Design review of a minibinder for a Bdellovibrio HTH protein

The site on this target, an HTH cro/C1-type domain-containing protein from an unclassified Bdellovibrio, posed a problem of mixed chemistry. Its helices presented leucines and aromatic rings interspersed with charged residues, so a binder had to cover oily surface without leaving buried charges unpaired. All structures and outcomes described here were computed, not measured.

Target sequence: MFQELSGEAFALPSPIKQKELSMIQPIHIGSYPDYRDFLKEKFVAEKTKKYSFSLQFCADRLHVSKTFVKLVFDKKRHFSMDTLPRLWDLFKLSDKERLHLTFLFCHTISDSDLLKHQFEVIMRNVQNETLVVPAVTEVP

Starting 64-residue binder: MKLSKKYIKLQKKAQKLATEIIQDTLSNDKPSEEQWKKLFKKFQKLFDTLEEAIEELKKQLKKQ

Structure prediction before any mutation:
Amino acid sequence: MFQELSGEAFALPSPIKQKELSMIQPIHIGSYPDYRDFLKEKFVAEKTKKYSFSLQFCADRLHVSKTFVKLVFDKKRHFSMDTLPRLWDLFKLSDKERLHLTFLFCHTISDSDLLKHQFEVIMRNVQNETLVVPAVTEVP
Amino acid sequence: MKLSKKYIKLQKKAQKLATEIIQDTLSNDKPSEEQWKKLFKKFQKLFDTLEEAIEELKKQLKKQ
């Protein structure tokens, strides 16, 4: 367990109180949605608005094959991190949505509970829209 | 457990990057597209820095 350095070692600006940590971060990592579910929801919404918003249209804009987009939506593959800016543009994401998708992507692809935990804290700060961002995570 | 100087340095760097990303994005000033390109580079660096920190921590735990 980290001693006095845990707040500094994992911290964004200030430590999160234990009560707040219990309330907003469950122990079970699966409580956070997969970024691919977020993207699929956006795809369905855009396709409903615009007939031409097809998998092929997405593939062309993302510089990948249609098959690859389908595999990602079916949770069999991941986009590369370098694809994220094209995803922001494709779905015309707001500032908050760009942050949310990016940190959610990092959370989803992380292979470590410790790393996932750090991204959960960051996403919580983004969701709270704190202008001075006190984001501190202690290593459990 | 005593954390290595390398781990502490990496975590301080990660904290600074995350703070900058959040402050630059969620302040009253919306980022321009050019600023988003710079923020994306910071996202990549943050991810890499945290991965490196976690690998350093794992290395220390194996030695114990």

The binder's second helix laid W36, F40, F43 and F47 along the target, and its E33 formed a salt bridge with target R98. The first helix contributed I22, T25 and L26. Each variant was made from, and compared with, the best design so far, called the template. Changes always refer to binder residues.

T19->F/F43->R altered a first-helix threonine with no lasting contact and a phenylalanine resting on target L99, T102 and F103. This variant was predicted to underperform the template by a wide margin. It could not be placed reliably on the target. Burying a charge in that nonpolar patch was a plausible cause, though the changes were not separated.

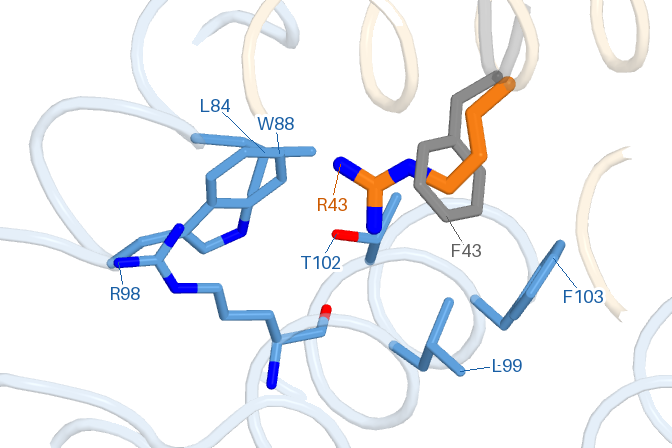
F43->R is overlaid on the earlier pose near target L99, T102 and F103, with the old side chain gray, the new one orange and target residues blue. Dashes in these pictures mark polar contacts in a single prediction; a bond that most other predictions lack is treated as absent in the text.

Y7->F/P31->S changed a first-helix tyrosine that had no steady partner and a loop proline that grazed target D95. The predicted consequence was greatly weakened binding. No dependable pose emerged, and the sparse original contacts did not explain why.

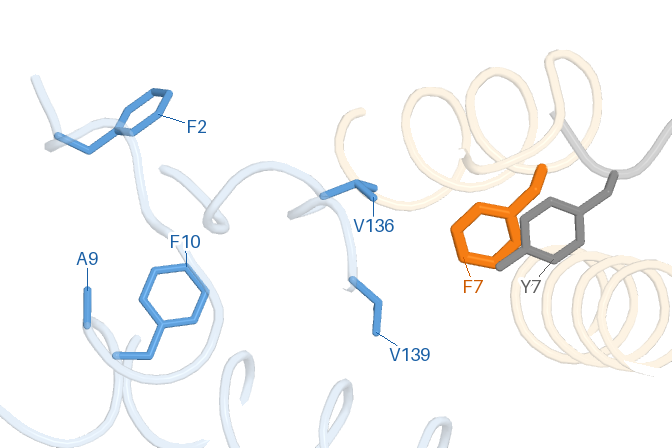
Y7->F is shown with target F2, F10, V136 and V139.

Y7->V/L26->A shortened the same tyrosine and a leucine that lay against target L99. Modelled binding worsened. The binder's placement became uncertain, perhaps through lost nonpolar contact at position 26, though either change could have been responsible.

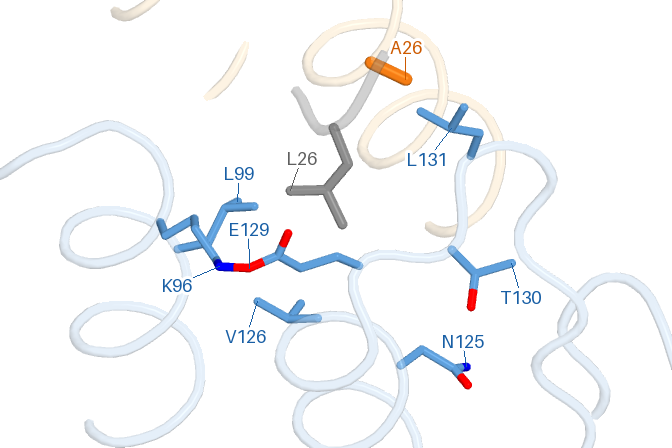
L26->A is overlaid on the earlier pose near target K96, L99 and V126.

Q11->L/F47->L replaced a first-helix glutamine that brushed target F10 and Q118, and a ring seated among target M81, C106, I109 and F119. The variant was predicted to be a far weaker binder. It had no trustworthy pose. Leucine may have underfilled the ring's pocket, but its effect was not isolated.

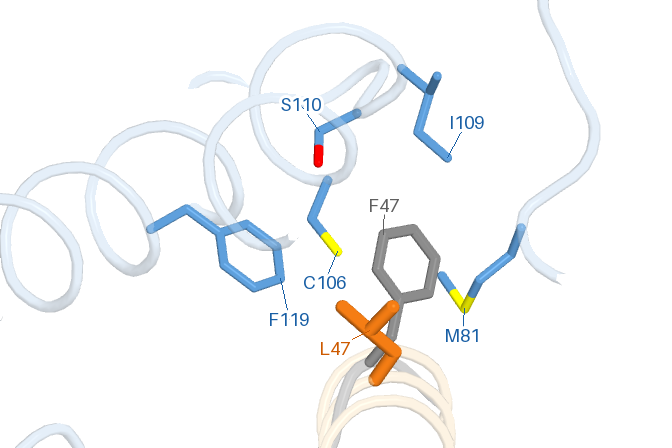
F47->L is overlaid on the earlier pose among target M81, C106, I109 and F119.

Y7->V/Q11->M changed two first-helix residues, of which only the glutamine reached the target, lightly, at F10 and Q118. The pair was predicted to be highly detrimental to binding. The complex was poorly defined, leaving no contacts to explain the loss.

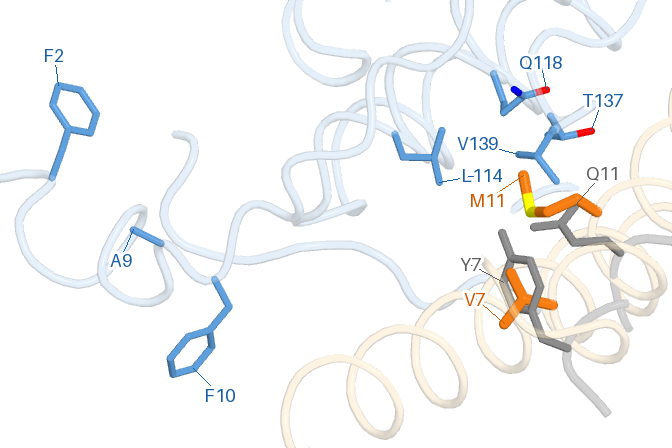
Y7->V/Q11->M is shown with target F2, F10, Q118 and V139.

L3->F enlarged a residue near the binder's N terminus that had no regular target contact. Computed binding was on par with the template's. The ring reached target T137 and E138, while binder Q11 and Q15 met target V136 and V133 respectively. These contacts with the target's tail apparently added little, and the change was not kept.

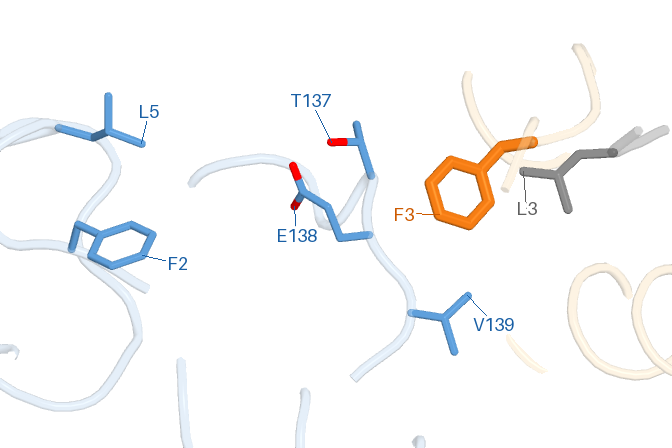
L3->F is shown beside target T137, E138 and V139.

Q15->L removed a first-helix amide that only skimmed target A11. The variant was predicted to underperform the template. No clear binding mode remained, a result that so faint a contact did not account for.

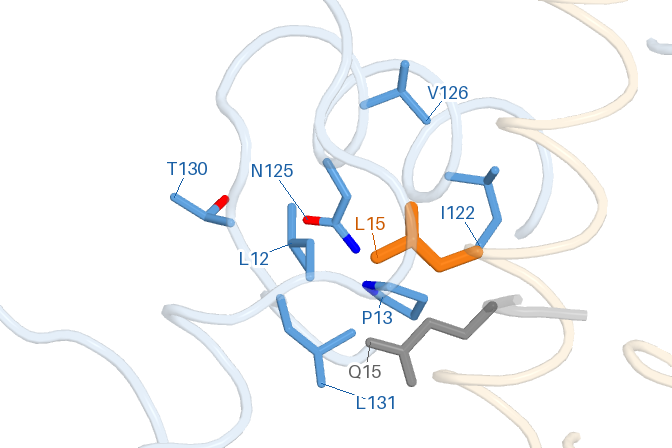
Q15->L is shown with target L12, P13, I122 and V126.

Y7->F, made alone, removed just the hydroxyl from a residue with no persistent contact. The computed consequence was severely weakened binding. The pose was again unreliable. This change could thus have sufficed for the earlier loss with P31->S, and the hydroxyl seemed to matter for reasons the contacts did not reveal.

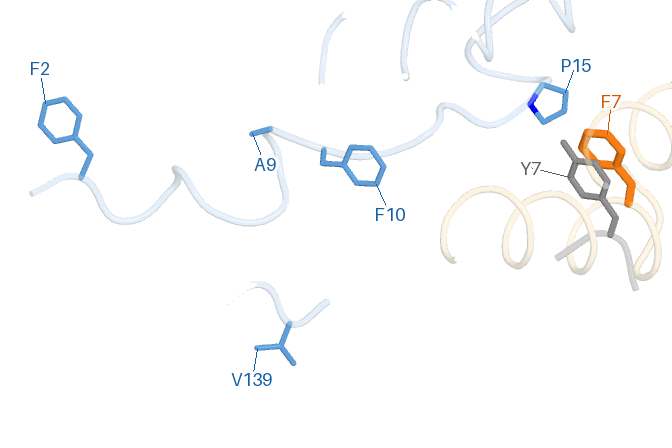
Y7->F is shown near target F2, A9, F10 and P15.

P31->L replaced the proline in the loop between the binder's helices, at the fringe of target D95. Predicted binding improved greatly, and this variant became the template. L31 lay against target D95 and hydrogen-bonded to it through its backbone. Binder W36 and Q11 gained hydrogen bonds to target D95 and Q118 respectively, and binder A18 met target I122. Proline lacks a backbone NH, so the change probably supplied a donor for the aspartate and may have let both helices settle closer.

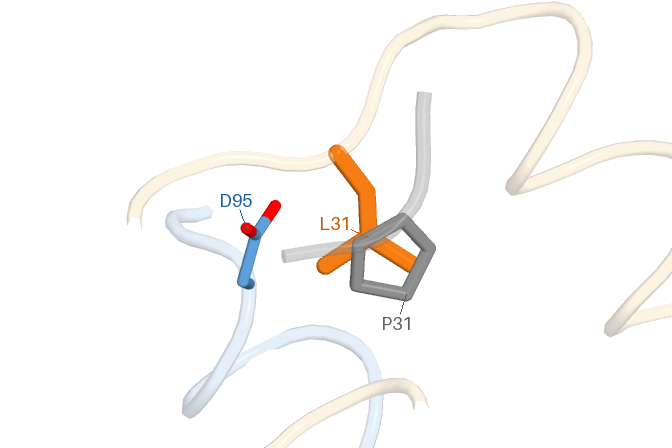
P31->L is shown beside target D95.

L26->Y/F43->L changed a leucine then touching target L99 and E129, and the ring on target L99, T102 and F103. The variant was predicted to be a stronger binder, and both changes were carried forward. Y26 spanned target K96, V126, E129 and L131, a mixed surface that plausibly suited a ring with a polar tip. L43 kept all three partners, suggesting that this patch needed no aromatic ring. Neither change could be credited alone.

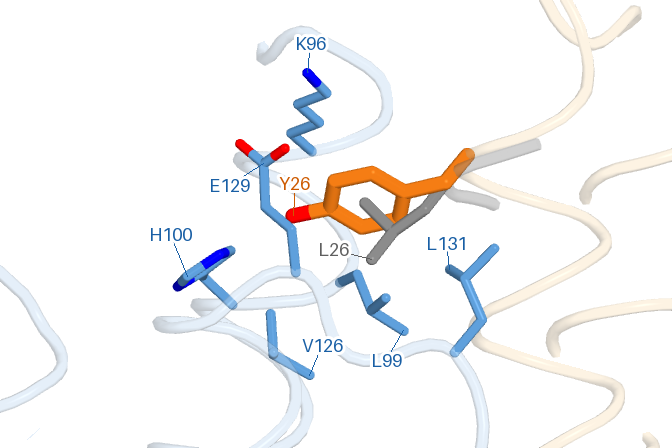
L26->Y is shown among target K96, V126, E129 and L131.

T19->W/L31->R replaced a threonine that now touched target V132 and bonded to the target's V133 backbone, along with the leucine on target D95. The pair was expected to be very harmful to binding. W19 met target P13, R31 held no steady contact, and the binder shifted, losing bonds from its Y7 and Q15 to the backbone of the target's tail. Tryptophan's bulk may have disturbed that tail, and arginine found no pairing with the aspartate despite its charge.

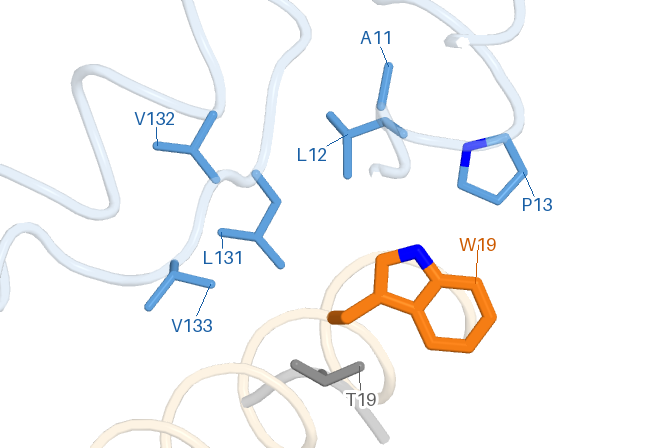
T19->W is shown with target P13, V132 and V133.

W36->R/F47->L removed two rings. The tryptophan had contacted target W88, D95, R98 and L99, with a hydrogen bond to D95, and the phenylalanine had contacted target C106, I109 and F119. Modelled binding was much worse than the template's. In a shifted pose, R36 formed a salt bridge with target D89, L47 traded target I109 for M81, and binder L31 left target D95. The new ion pair apparently could not offset these losses.

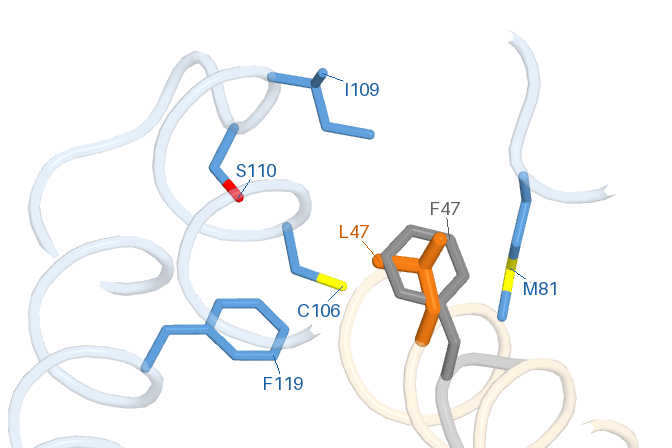
F47->L is shown among target M81, C106, I109 and F119.

A18->V/F40->L enlarged a first-helix alanine against target I122 and V133, and shrank a residue covering target M81, L84, P85 and W88. The variant was predicted to fall far short of the template. Of those partners, V18 kept only I122 and L40 only P85 and W88, and several contacts with the target's tail disappeared. Crowding at position 18, underfilling at 40 or both may have been to blame.

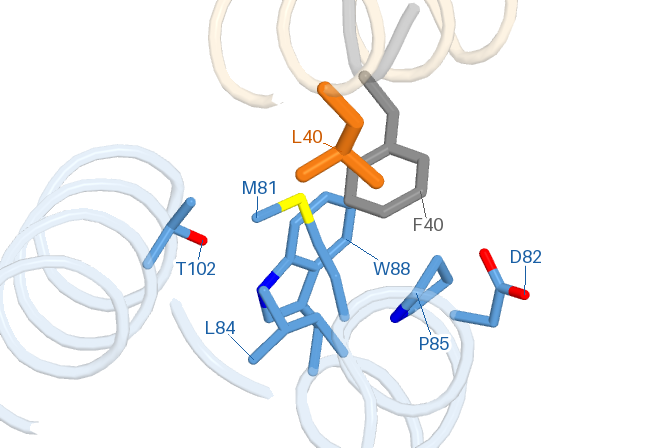
F40->L is shown with target M81, L84, P85 and W88.

F47->M put a flexible chain in place of the ring against target C106, I109 and F119. The predicted consequence was sharply weakened binding. Methionine reached the same three residues, though binder I54 lost target Q118. Together with the leucine variants, this suggested that the pocket favored a broad, rigid ring over nonpolar character alone.

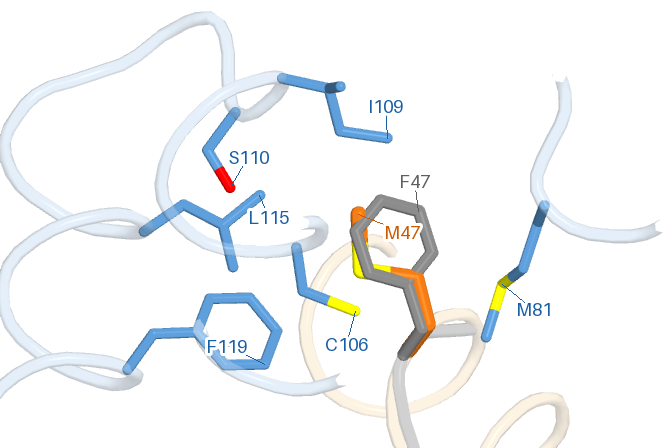
F47->M is shown among target C106, I109 and F119.

K30->E/W36->H reversed a loop charge at the edge of target D95 and replaced the tryptophan on target W88, D95, R98 and L99. Computed binding worsened. E30 had no stable partner, H36 touched only target P85, and binder Y26 moved from target K96 and E129 to L99. Repulsion from target D95 or histidine's polarity could have contributed.

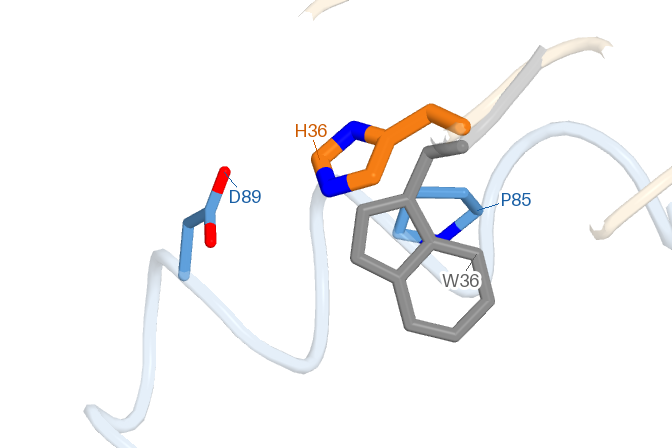
W36->H is shown near target P85 and D89, with the old binder overlaid on the new pose.

W36->L alone removed the same indole and its hydrogen bond to target D95. The variant was predicted to be about as effective a binder, and the template stayed unchanged. L36 rested on target P85 and W88, binder I21 and I22 gained target F103, and I22 also met target L99. This nonpolar packing may have balanced the losses, which included contacts from binder Q23 and Y26.

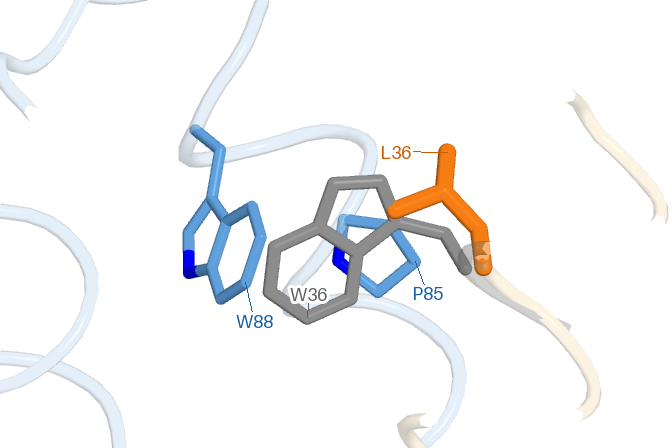
W36->L is shown near target P85 and W88, with the old binder overlaid on the new pose.

Q11->H/T25->V changed a glutamine bonded to target Q118 and the target's V136 backbone, and a threonine against target D95 and L99. The pair was predicted to benefit binding and entered the template. H11 kept the bond to target Q118 and V25 added target K96, although several tail contacts were lost. Valine may have better suited the lysine's hydrocarbon stem and the nearby leucine, but the two contributions were not separated.

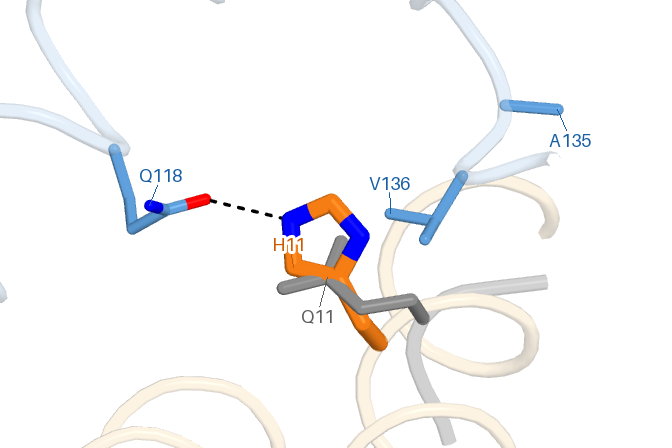
Q11->H is shown with target Q118, A135 and V136.

M1->I/W36->Y altered the terminal methionine on target P140 and the tryptophan on target W88, D95 and R98. Predicted binding was far worse than the template's. I1 scarcely reached target V139, while Y36 lay on target P85 and W88 and bonded to target D89. The binder shifted, its V25 and Y26 losing target K96 and Y26 also losing target V126. As with arginine, engaging target D89 may have drawn it out of place, though neither substitution was tested alone.

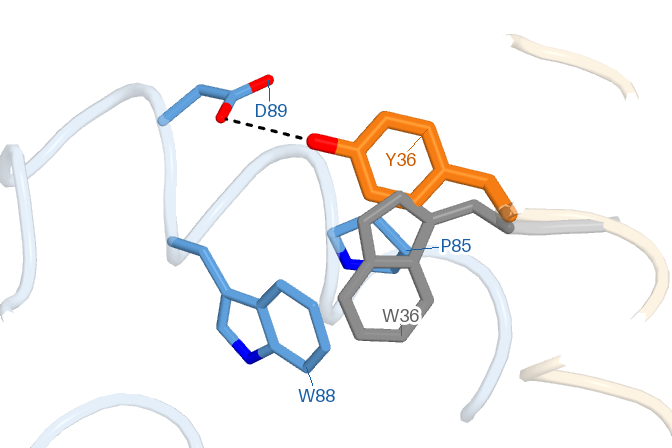
W36->Y is shown near target P85, W88 and D89, with the old binder overlaid on the new pose.

The best design carried Q11->H/T25->V/L26->Y/P31->L/F43->L. It was predicted to bind far better than the starting binder, through a confidently modelled interface.

Final sequence: MKLSKKYIKLHKKAQKLATEIIQDVYSNDKLSEEQWKKLFKKLQKLFDTLEEAIEELKKQLKKQ

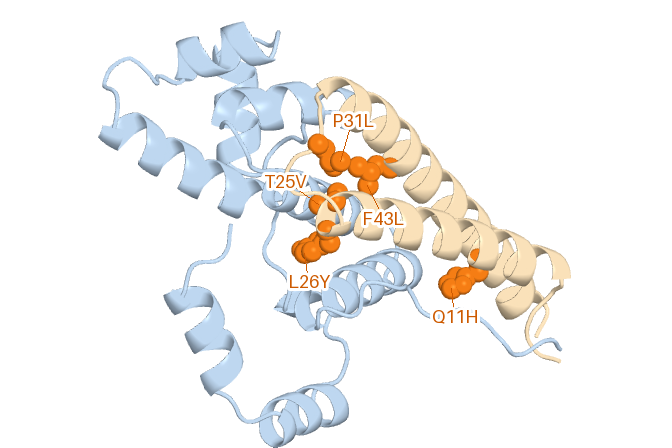
The final complex is shown with the target pale blue, the binder pale orange and side chains that differ from the start as orange spheres.

Overall, the predictions favored a nonpolar second-helix face, with phenylalanine at 47 against target C106, I109 and F119, probably phenylalanine at 40, and a hydrophobic residue such as leucine at 43. Position 36 accepted tryptophan or leucine. The clearest gain came from leucine at 31, whose backbone could bond to target D95. On the first helix, the predictions favored keeping Y7 and Q15 and, on evidence from paired changes, a hydrogen-bonding residue at 11, valine at 25 and tyrosine at 26. They disfavored proline at 31 and loss of the ring at 47. Less certainly, they argued against a charge at 43, a bulky ring at 19, and polar replacements at 36, especially those that reached for target D89.